# Side-chain changes in an antibody Fv against acyl carrier protein

Target, acyl carrier protein from Paenibacillaceae: MPEQWSKEQIEEKVKQLVHEQLRVEPADIRDDADFVDDYGADSLDLTELVISLEDEFSVRVPESEMKRLNSVGAVVGFLAEQQSK

Starting Fv, numbered sequentially along each chain: VH: QVQLVQSGAEVKKPGSSVKVSCKASGGEIIDFIIGWVRQAPGQGLEWVGSVRPKRERTNYARKFQGRVTITADKSSNIAYMELTSLRFEDTAVYYCARLSYYDDPVIGRPRFIGFDVWGQGTTVTVSS VL: QSALTQPPSASGSPGQSVTISCTGTYNDFGDYSYLSWYQQHAGKVPKLMIFEYSKRASGVPDRFSGSKSGNTASLTVSGLQAEDEADYYCSSYNLRRRSVVFGGGTKLTVL

Folding the sequences together gives this model.
């Protein structure tokens, strides 16, 4: 388990999870795409993604942050912020 | 109203396999999680596994790992459970049931209700 | 994972209250866990009675109530009636593990 992730490493892993769990082709993964509106995710998909992020990055996502994690860019920003704490 | 109708009773020999079907009506299984629950004679309810057809994701109870395969055919609206290497203790009524949930708009994640729709059950008897 | 622990039997006279317990671990009652109660009459399919510890399913009389304290859930049947004689099961769904456990069941007898 990496102790410190670069922003590029975080982004790569997040995109991999989006590809695997939401079935989005890598070429269609954009930082600003909305998981619901652009990738057809429902609330269960989003919750399962958050669980995978928690496991992969060894973090806990507070319930108050879950609604804000609606794009790759938002997720990467959140995870990068968690490391600087 | 959503209904789940299962295939008929099966009598099987030890070491063989059984495949039970569960057809949904009044709703699309792509929107469901379908669980399989069994009940041996005089015994309690036991979860076997589940499938989420939208993502083709399956989960199995540890006891059945390696012997059970749960699938769903979205086009026919049918879920299946196949149990292999049957033993006498696999004699049970096998239910399919919808594991229901709703979106909580306040917290933005699902809240689970439980098994709110049940099939009629399929009796599987394993005997020599 | 371990089954939820229920007493194997419970009994009461008509009009009394009976409480059935369901004890598990943190994994059965913690974050991402959802507990429900089922009633099963002999020879019938199970029926959902209570979900999220204390919410009644549609059509369930208000004499059925549920509660939680720590890692124990309780089903209380007040104003006991003959038709309440059945087996009762608790069940916990854990979304993180995507797994279900059932209690061993409680046979409720109406004396």

All structures and changes in binding described here came from computation, not measurement.

## Heavy Arg55→His, Val106→Leu, Gly108→Lys; light Arg96→Leu

In the starting design, heavy Arg55 (CDR-H2) formed a salt bridge with target Asp45, while heavy Val106 and Gly108 (CDR-H3) grazed target Lys67. Light Arg96 (CDR-L3) lay against target Ile51 and paired with Glu54 and Asp55.

Predicted affinity decreased. Heavy His55 hydrogen-bonded to target Asp45 and the Gln21 and Arg23 backbones, heavy Leu106 made no stable contact, and heavy Lys108 met target Lys67. Light Leu96 retained only target Ile51. Losing salt bridges to this acidic surface probably outweighed the new contacts.

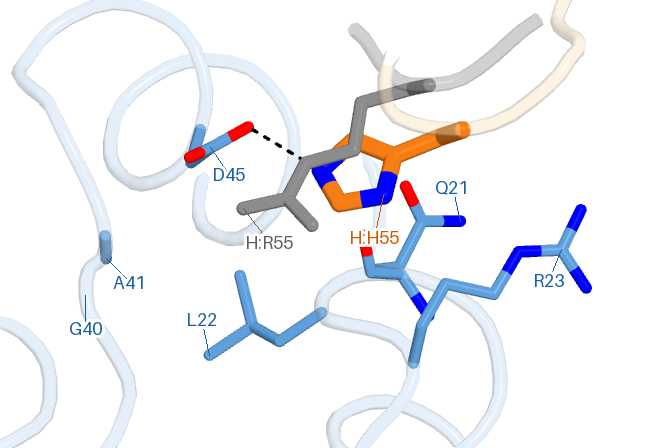
Heavy Arg55→His near target Gln21, Arg23 and Asp45, with the old side chain gray, the new one orange and target residues blue. These views use one predicted model apiece and draw its polar contacts as dashes; the description keeps to bonds found in a majority of the models.

## Heavy Arg52→Pro, Phe112→Val

Heavy Arg52 (CDR-H2) bridged target Asp42, Asp45 and Glu48. Both it and heavy Phe112 (CDR-H3) rested against target Leu44.

This variant underperformed the starting design in silico by a wide margin. Neither replacement held a target contact. The likely cost was losing both a charge partner for the acidic cluster and hydrophobic cover for the leucine within it.

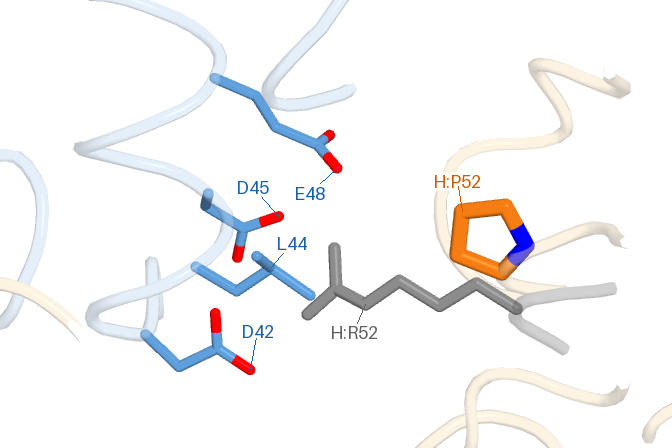
Heavy Arg52→Pro with target Asp42, Leu44, Asp45 and Glu48.

## Heavy Arg109→Leu; light Tyr32→His

Heavy Arg109 (CDR-H3) leaned on target Met66, and light Tyr32 (CDR-L1) covered target Thr47 and Ile51.

The pair was predicted to improve binding and became the working design. Heavy Leu109 contacted target Glu63 and Met66, light His32 kept only target Ile51, and heavy Arg111 gained a salt bridge to target Glu63. Leucine plausibly suited the nonpolar methionine better, although its effect was not isolated.

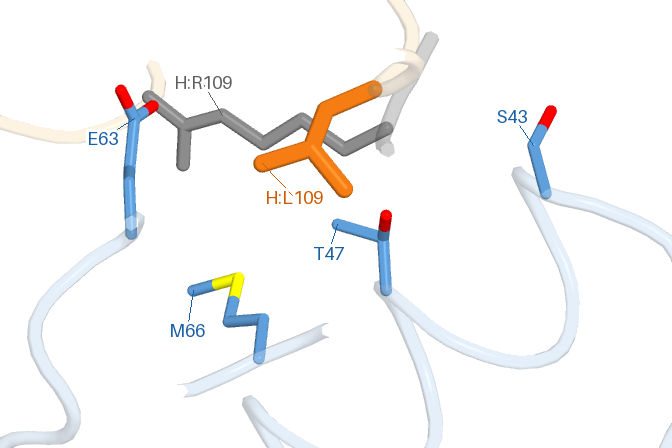
Heavy Arg109→Leu beside target Glu63 and Met66.

## Heavy Glu56→Asp, Tyr101→Trp, Pro110→Ala; light His32→Tyr

Heavy Glu56 (CDR-H2) paired with target Arg23. In CDR-H3, heavy Tyr101 touched target Leu44, and heavy Pro110 sat on target Ser43, Leu44 and Thr47. Light His32 contacted target Ile51.

Predicted affinity increased, and all four changes were carried forward. Heavy Ala110 made backbone hydrogen bonds to target Ser43 and Thr47, perhaps helped by the amide hydrogen that proline lacks. Heavy Trp101 added a hydrogen bond to target Ser43, and heavy Leu109 now reached target Leu46 and Thr47. Light Tyr32 regained target Thr47 and hydrogen-bonded to Glu54. Closer seating on this helix apparently outweighed lost salt bridges, including that of heavy position 56.

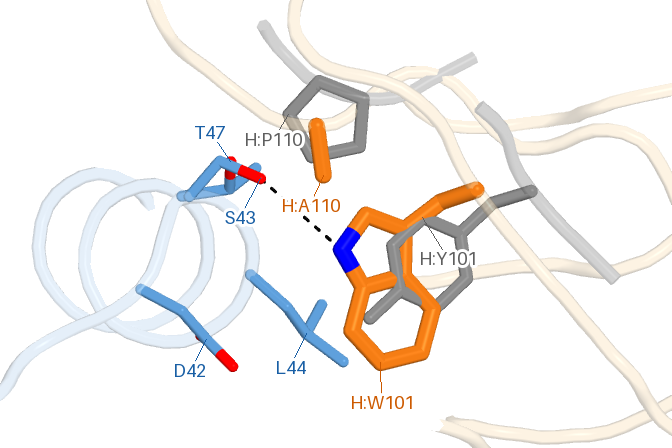
Heavy Pro110→Ala and Tyr101→Trp with target Ser43, Leu44 and Thr47.

## Light Tyr32→Ser, Arg96→Glu

Light Tyr32 engaged target Thr47, Ile51 and Glu54. Light Arg96 touched target Ile51 and paired with Asp55.

Predicted affinity was essentially unchanged, and the working design stood. Light Ser32 had no lasting contact, and light Glu96 kept only target Ile51. The contacts did not explain this tolerance, which suggested that these light-chain interactions contributed little.

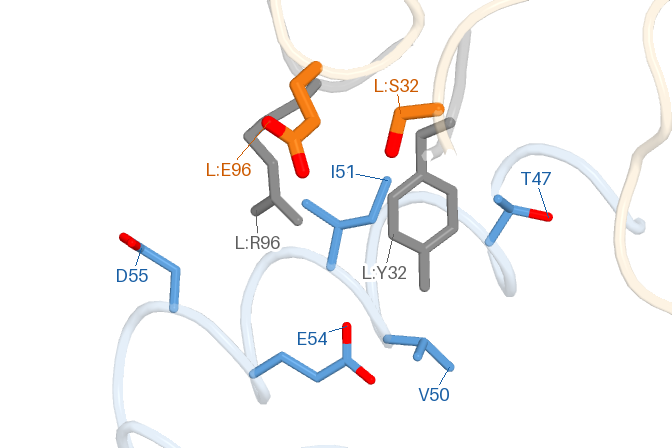
Light Arg96→Glu and Tyr32→Ser near target Ile51, Glu54 and Asp55.

## Heavy Lys54→Arg, Asp103→Ile, Ile107→Lys, Leu109→Asn

Heavy Lys54 (CDR-H2) bridged target Asp42 and Asp45 and hydrogen-bonded to the Gly40 backbone. In CDR-H3, heavy Asp103 hydrogen-bonded to target Ser43, heavy Ile107 touched target Glu63 and Met66, and heavy Leu109 spanned target Leu46, Thr47 and Met66.

The result was a predicted loss. Heavy Arg54 kept only target Asp42, heavy Ile103 lost the hydrogen bond, and heavy Asn109 held only target Met66. Heavy Lys107 gained a salt bridge to target Glu63, which seemingly could not offset the reduced nonpolar packing and weaker hold on the acidic loop.

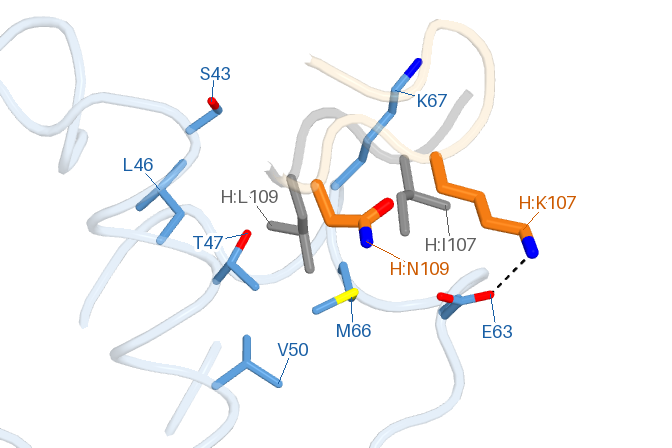
Heavy Leu109→Asn and Ile107→Lys with target Leu46, Glu63 and Met66.

## Heavy Arg57→Lys, Asp103→Asn; light Asp31→Arg, Leu95→Ala

Heavy Arg57 (CDR-H2) paired with target Glu48, and heavy Asp103 hydrogen-bonded to target Ser43. Light Asp31 (CDR-L1) paired with target Arg60, while light Leu95 (CDR-L3) contacted target Leu44, Thr47 and Ile51.

The variant matched the working design in silico and was not retained. Heavy Lys57 disengaged, heavy Asn103 lost the hydrogen bond, and light Ala95 merely brushed target Ile51. Light Arg31 paired with target Glu54, despite lying near Arg60, and CDR-H3 gained backbone hydrogen bonds to target Lys67. Gains and losses may have cancelled.

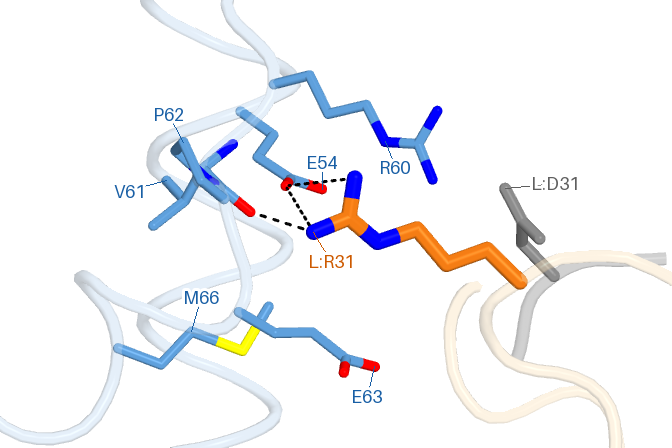
Light Asp31→Arg near target Glu54, Arg60 and Val61.

## Heavy Ile107→Thr; light Leu95→Val

Heavy Ile107 lay against target Glu63 and Met66, and light Leu95 against target Leu44, Thr47 and Ile51.

These smaller side chains gave a predicted gain and entered the working design. Heavy Thr107 kept the same partners, while light Val95 touched only target Ile51. Heavy Leu109 extended to target Val50, and the heavy Pro105 backbone hydrogen-bonded to target Lys67. Reduced bulk may have let CDR-H3 settle closer, but neither change could be credited alone.

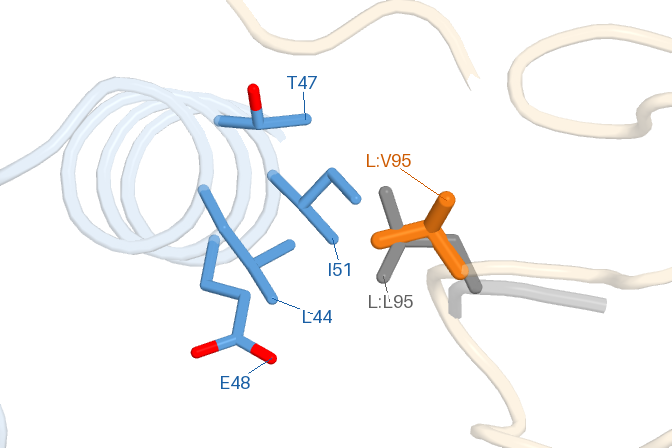
Light Leu95→Val with target Leu44, Thr47 and Ile51.

## Heavy Asp103→Glu, Gly108→Phe

Heavy Asp103 hydrogen-bonded to target Ser43, and heavy Gly108 only skimmed target Ser43, Leu46 and Lys67.

Predicted affinity barely moved, so neither change was kept. Heavy Glu103 touched target Ser43 without a hydrogen bond. Heavy Phe108 rested on target Lys67, which lost its bond to heavy Pro105. A ring against a flexible lysine probably offered little.

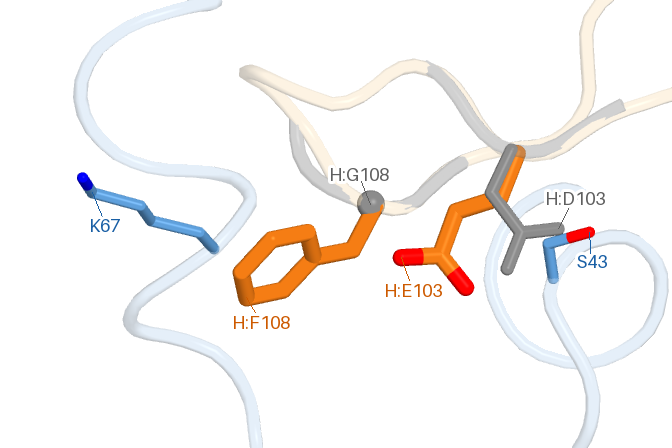
Heavy Gly108→Phe and Asp103→Glu with target Ser43 and Lys67.

## Heavy Thr107→Ile, Leu109→Arg

Both changes restored starting residues. Heavy Thr107 had contacted target Glu63 and Met66, and heavy Leu109 had covered target Leu46, Thr47, Val50 and Met66.

The reversions were predicted to impair binding. Heavy Ile107 kept the same partners. Heavy Arg109 hydrogen-bonded to the target Met66 backbone but lost Val50, consistent with a charged side chain fitting this largely nonpolar patch less well.

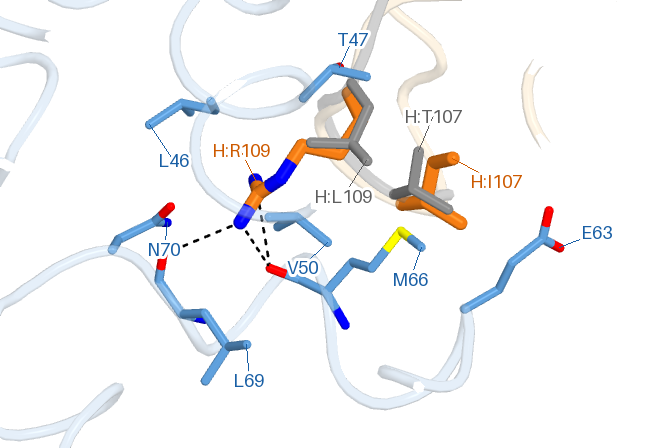
Heavy Leu109→Arg and Thr107→Ile near target Leu46, Val50, Glu63 and Met66.

## Heavy Lys54→Arg, Asp56→Trp, Leu109→His; light Asp31→Trp

Heavy Lys54 held target Gly40, Asp42 and Asp45, heavy Asp56 grazed target Arg23, and heavy Leu109 occupied the nonpolar patch. Light Asp31 paired with target Arg60.

The variant underperformed the working design in silico. Heavy Arg54 again kept only target Asp42, and neither tryptophan found a firm contact. Heavy His109 preserved the packing and hydrogen-bonded to target Thr47. Its polarity, or the lost lysine interactions, may have been responsible.

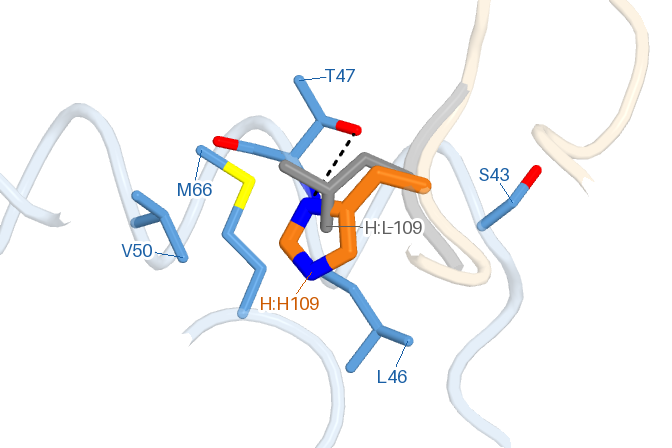
Heavy Leu109→His with target Leu46, Thr47, Val50 and Met66.

## Heavy Ile30→Ser; light Asp31→Glu

Heavy Ile30 (CDR-H1) had no persistent target contact, and light Asp31 formed a salt bridge with target Arg60.

No appreciable change in binding was predicted, and the working design remained. Heavy Ser30 also stayed clear of the target. Light Glu31 preserved the salt bridge while approaching the like-charged target Glu54, leaving the interface chemistry much as before.

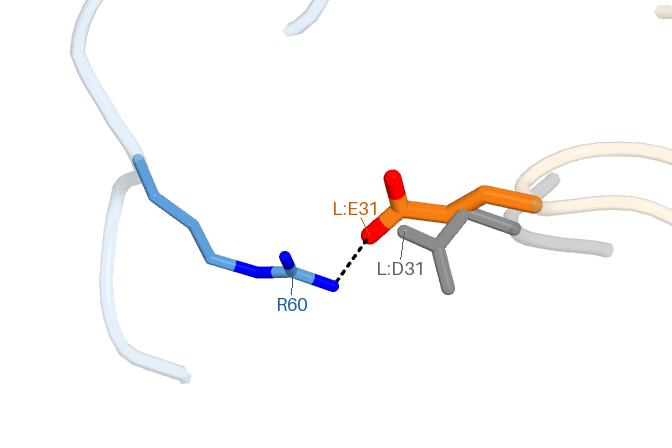
Light Asp31→Glu beside target Arg60.

## Heavy Leu109→Arg, Ala110→Pro

Heavy Leu109 covered the nonpolar patch, while heavy Ala110 touched target Leu44 and made backbone hydrogen bonds to target Ser43 and Thr47.

Predicted affinity decreased sharply. Heavy Pro110 still packed against the helix but formed neither hydrogen bond. Heavy Arg109 paired with target Glu63 and kept Met66, abandoning Leu46, Thr47 and Val50. The loss exceeded that of the earlier variant restoring this arginine, suggesting that the backbone bonds mattered and helped position the neighboring side chain.

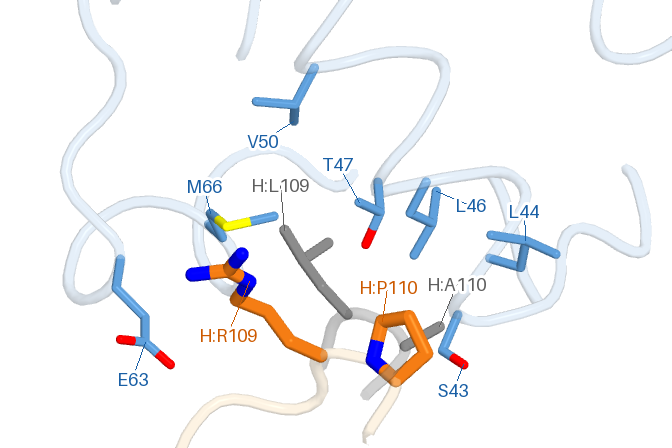
Heavy Leu109→Arg and Ala110→Pro with target Ser43, Thr47, Glu63 and Met66.

## Heavy Trp101→Leu, Pro105→Arg, Leu109→Tyr; light Asp31→Gly

Heavy Trp101 engaged target Ser43 and Leu44, the heavy Pro105 backbone bonded to target Lys67, and heavy Leu109 lay on the nonpolar patch. Light Asp31 paired with target Arg60.

A large predicted loss followed. Heavy Leu101 kept target Leu44 but lost the Ser43 hydrogen bond, and heavy Arg105 and light Gly31 made no stable contacts. Heavy Tyr109 retained the patch and bonded to the target Met66 backbone. Lost polar contacts and a less rigid CDR-H3 were plausible causes, though they could not be separated.

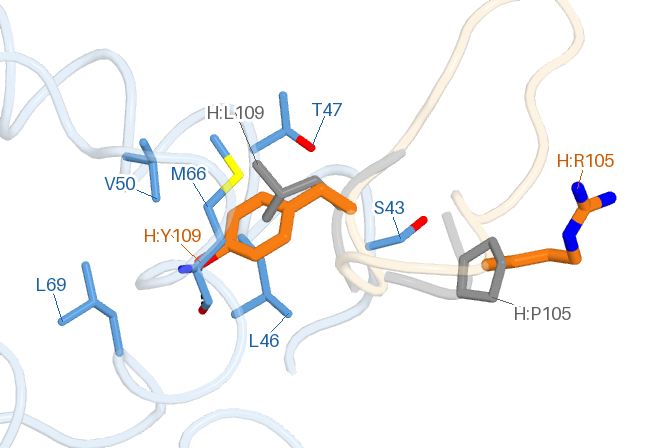
Heavy Leu109→Tyr and Pro105→Arg near target Leu46, Val50 and Met66.

## Heavy Ile33→Leu, Arg55→Lys, Gly108→Ser; light Arg98→Tyr

Heavy Ile33 (CDR-H1) and Gly108 were marginal contacts, near target Leu44 and Lys67 respectively. Heavy Arg55 engaged target Leu22, Arg23 and Asp45, and light Arg98 (CDR-L3) paired with target Glu48.

The set was neutral in silico and was not adopted. Heavy Leu33 lost contact, and heavy Ser108 touched target Lys67. Heavy Lys55 bridged both target Asp45 and Glu48, possibly compensating for light Tyr98, which rested on target Glu48 without a salt bridge.

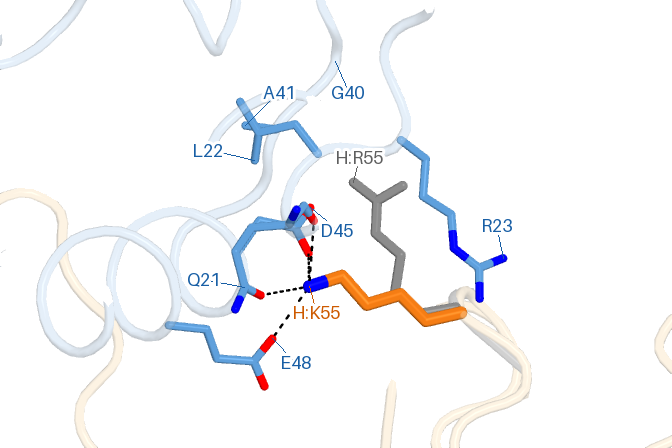
Heavy Arg55→Lys with target Gln21, Arg23, Asp45 and Glu48.

## Heavy Arg52→Gln, Tyr102→Phe, Ala110→Gly; light Arg96→Leu

Heavy Arg52 bridged the acidic cluster, heavy Tyr102 (CDR-H3) brushed target Ser43, and heavy Ala110 both packed against and bonded to the helix. Light Arg96 paired with target Asp55.

These changes were predicted to impair binding. Heavy Gln52 formed no salt bridges, heavy Phe102 disengaged, and heavy Gly110 kept its backbone bonds but lost its packing. Light Leu96 touched target Ile51 and Asp55. Because light position 96 had tolerated charge reversal, the losses at heavy 52 and 110 were likelier causes.

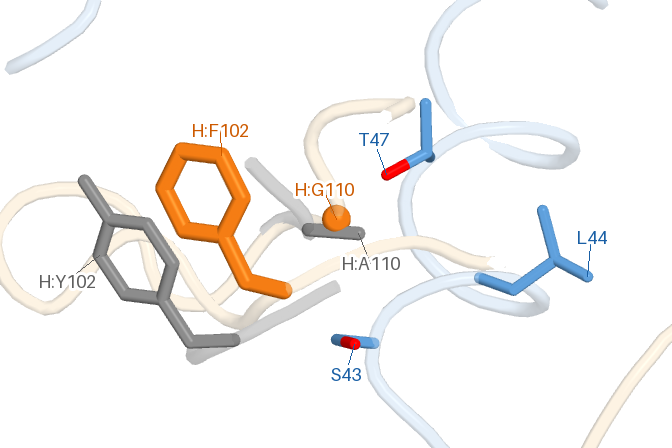
Heavy Ala110→Gly and Tyr102→Phe with target Ser43, Leu44 and Thr47.

## Heavy Arg57→Gly, Asp103→Thr

Heavy Arg57 formed a salt bridge with target Glu48, and heavy Asp103 hydrogen-bonded to target Ser43.

Predicted affinity held level, and the working design was unchanged. Heavy Thr103 preserved the hydrogen bond, while heavy Gly57 made no contact. The lost salt bridge was probably redundant, since heavy Arg52 and light Arg98 also paired with target Glu48.

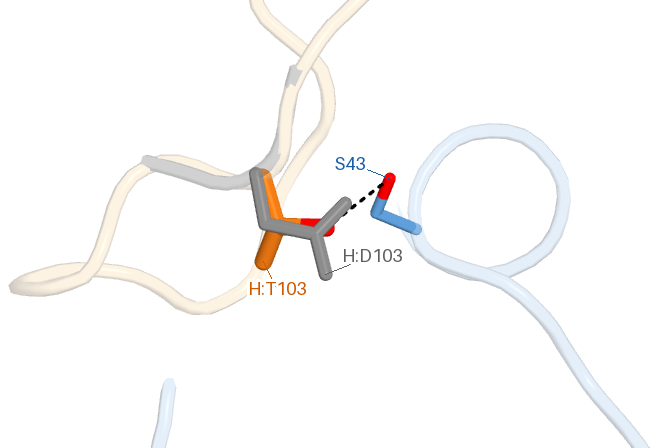
Heavy Asp103→Thr beside target Ser43.

## Final design and target preferences

The best design carried heavy Glu56→Asp, Tyr101→Trp, Ile107→Thr, Arg109→Leu and Pro110→Ala, with light Leu95→Val. It far outperformed the starting design in silico, and its interface was modelled with confidence.

Final sequence: VH: QVQLVQSGAEVKKPGSSVKVSCKASGGEIIDFIIGWVRQAPGQGLEWVGSVRPKRDRTNYARKFQGRVTITADKSSNIAYMELTSLRFEDTAVYYCARLSWYDDPVTGLARFIGFDVWGQGTTVTVSS VL: QSALTQPPSASGSPGQSVTISCTGTYNDFGDYSYLSWYQQHAGKVPKLMIFEYSKRASGVPDRFSGSKSGNTASLTVSGLQAEDEADYYCSSYNVRRRSVVFGGGTKLTVL

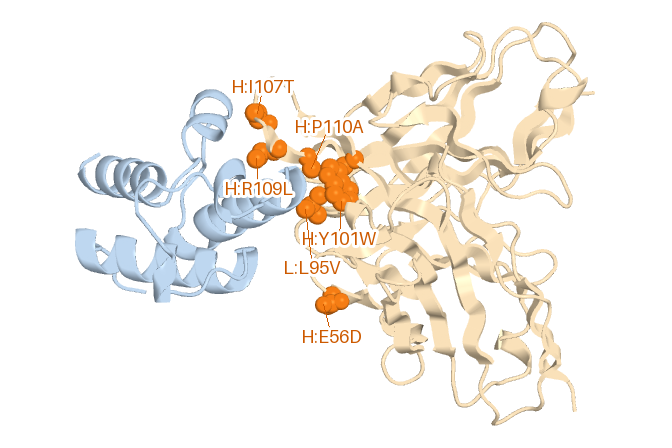
The final complex, with the target pale blue, the binder pale orange and side chains differing from the start as orange spheres.

The predictions favored positive charge facing target Asp42, Asp45 and Glu48, supplied by heavy Arg52, Lys54 and either arginine or lysine at heavy 55. They also favored close CDR-H3 packing: aromatic heavy Trp101 and Phe112 on target Leu44, a small residue with a free backbone amide at heavy 110 against target Ser43 and Thr47, and leucine at heavy 109 on target Leu46, Val50 and Met66. Compact heavy Thr107 and light Val95 accompanied this fit. Heavy positions 57, 103 and 108 and the light-chain salt bridges appeared permissive.

Because changes were made in groups, individual assignments remained inferences. The predictions argued against removing the charge at heavy 52, using arginine at heavy 54, placing polar or charged residues at heavy 109, restoring proline at heavy 110, or trading nonpolar packing for a peripheral salt bridge to target Glu63.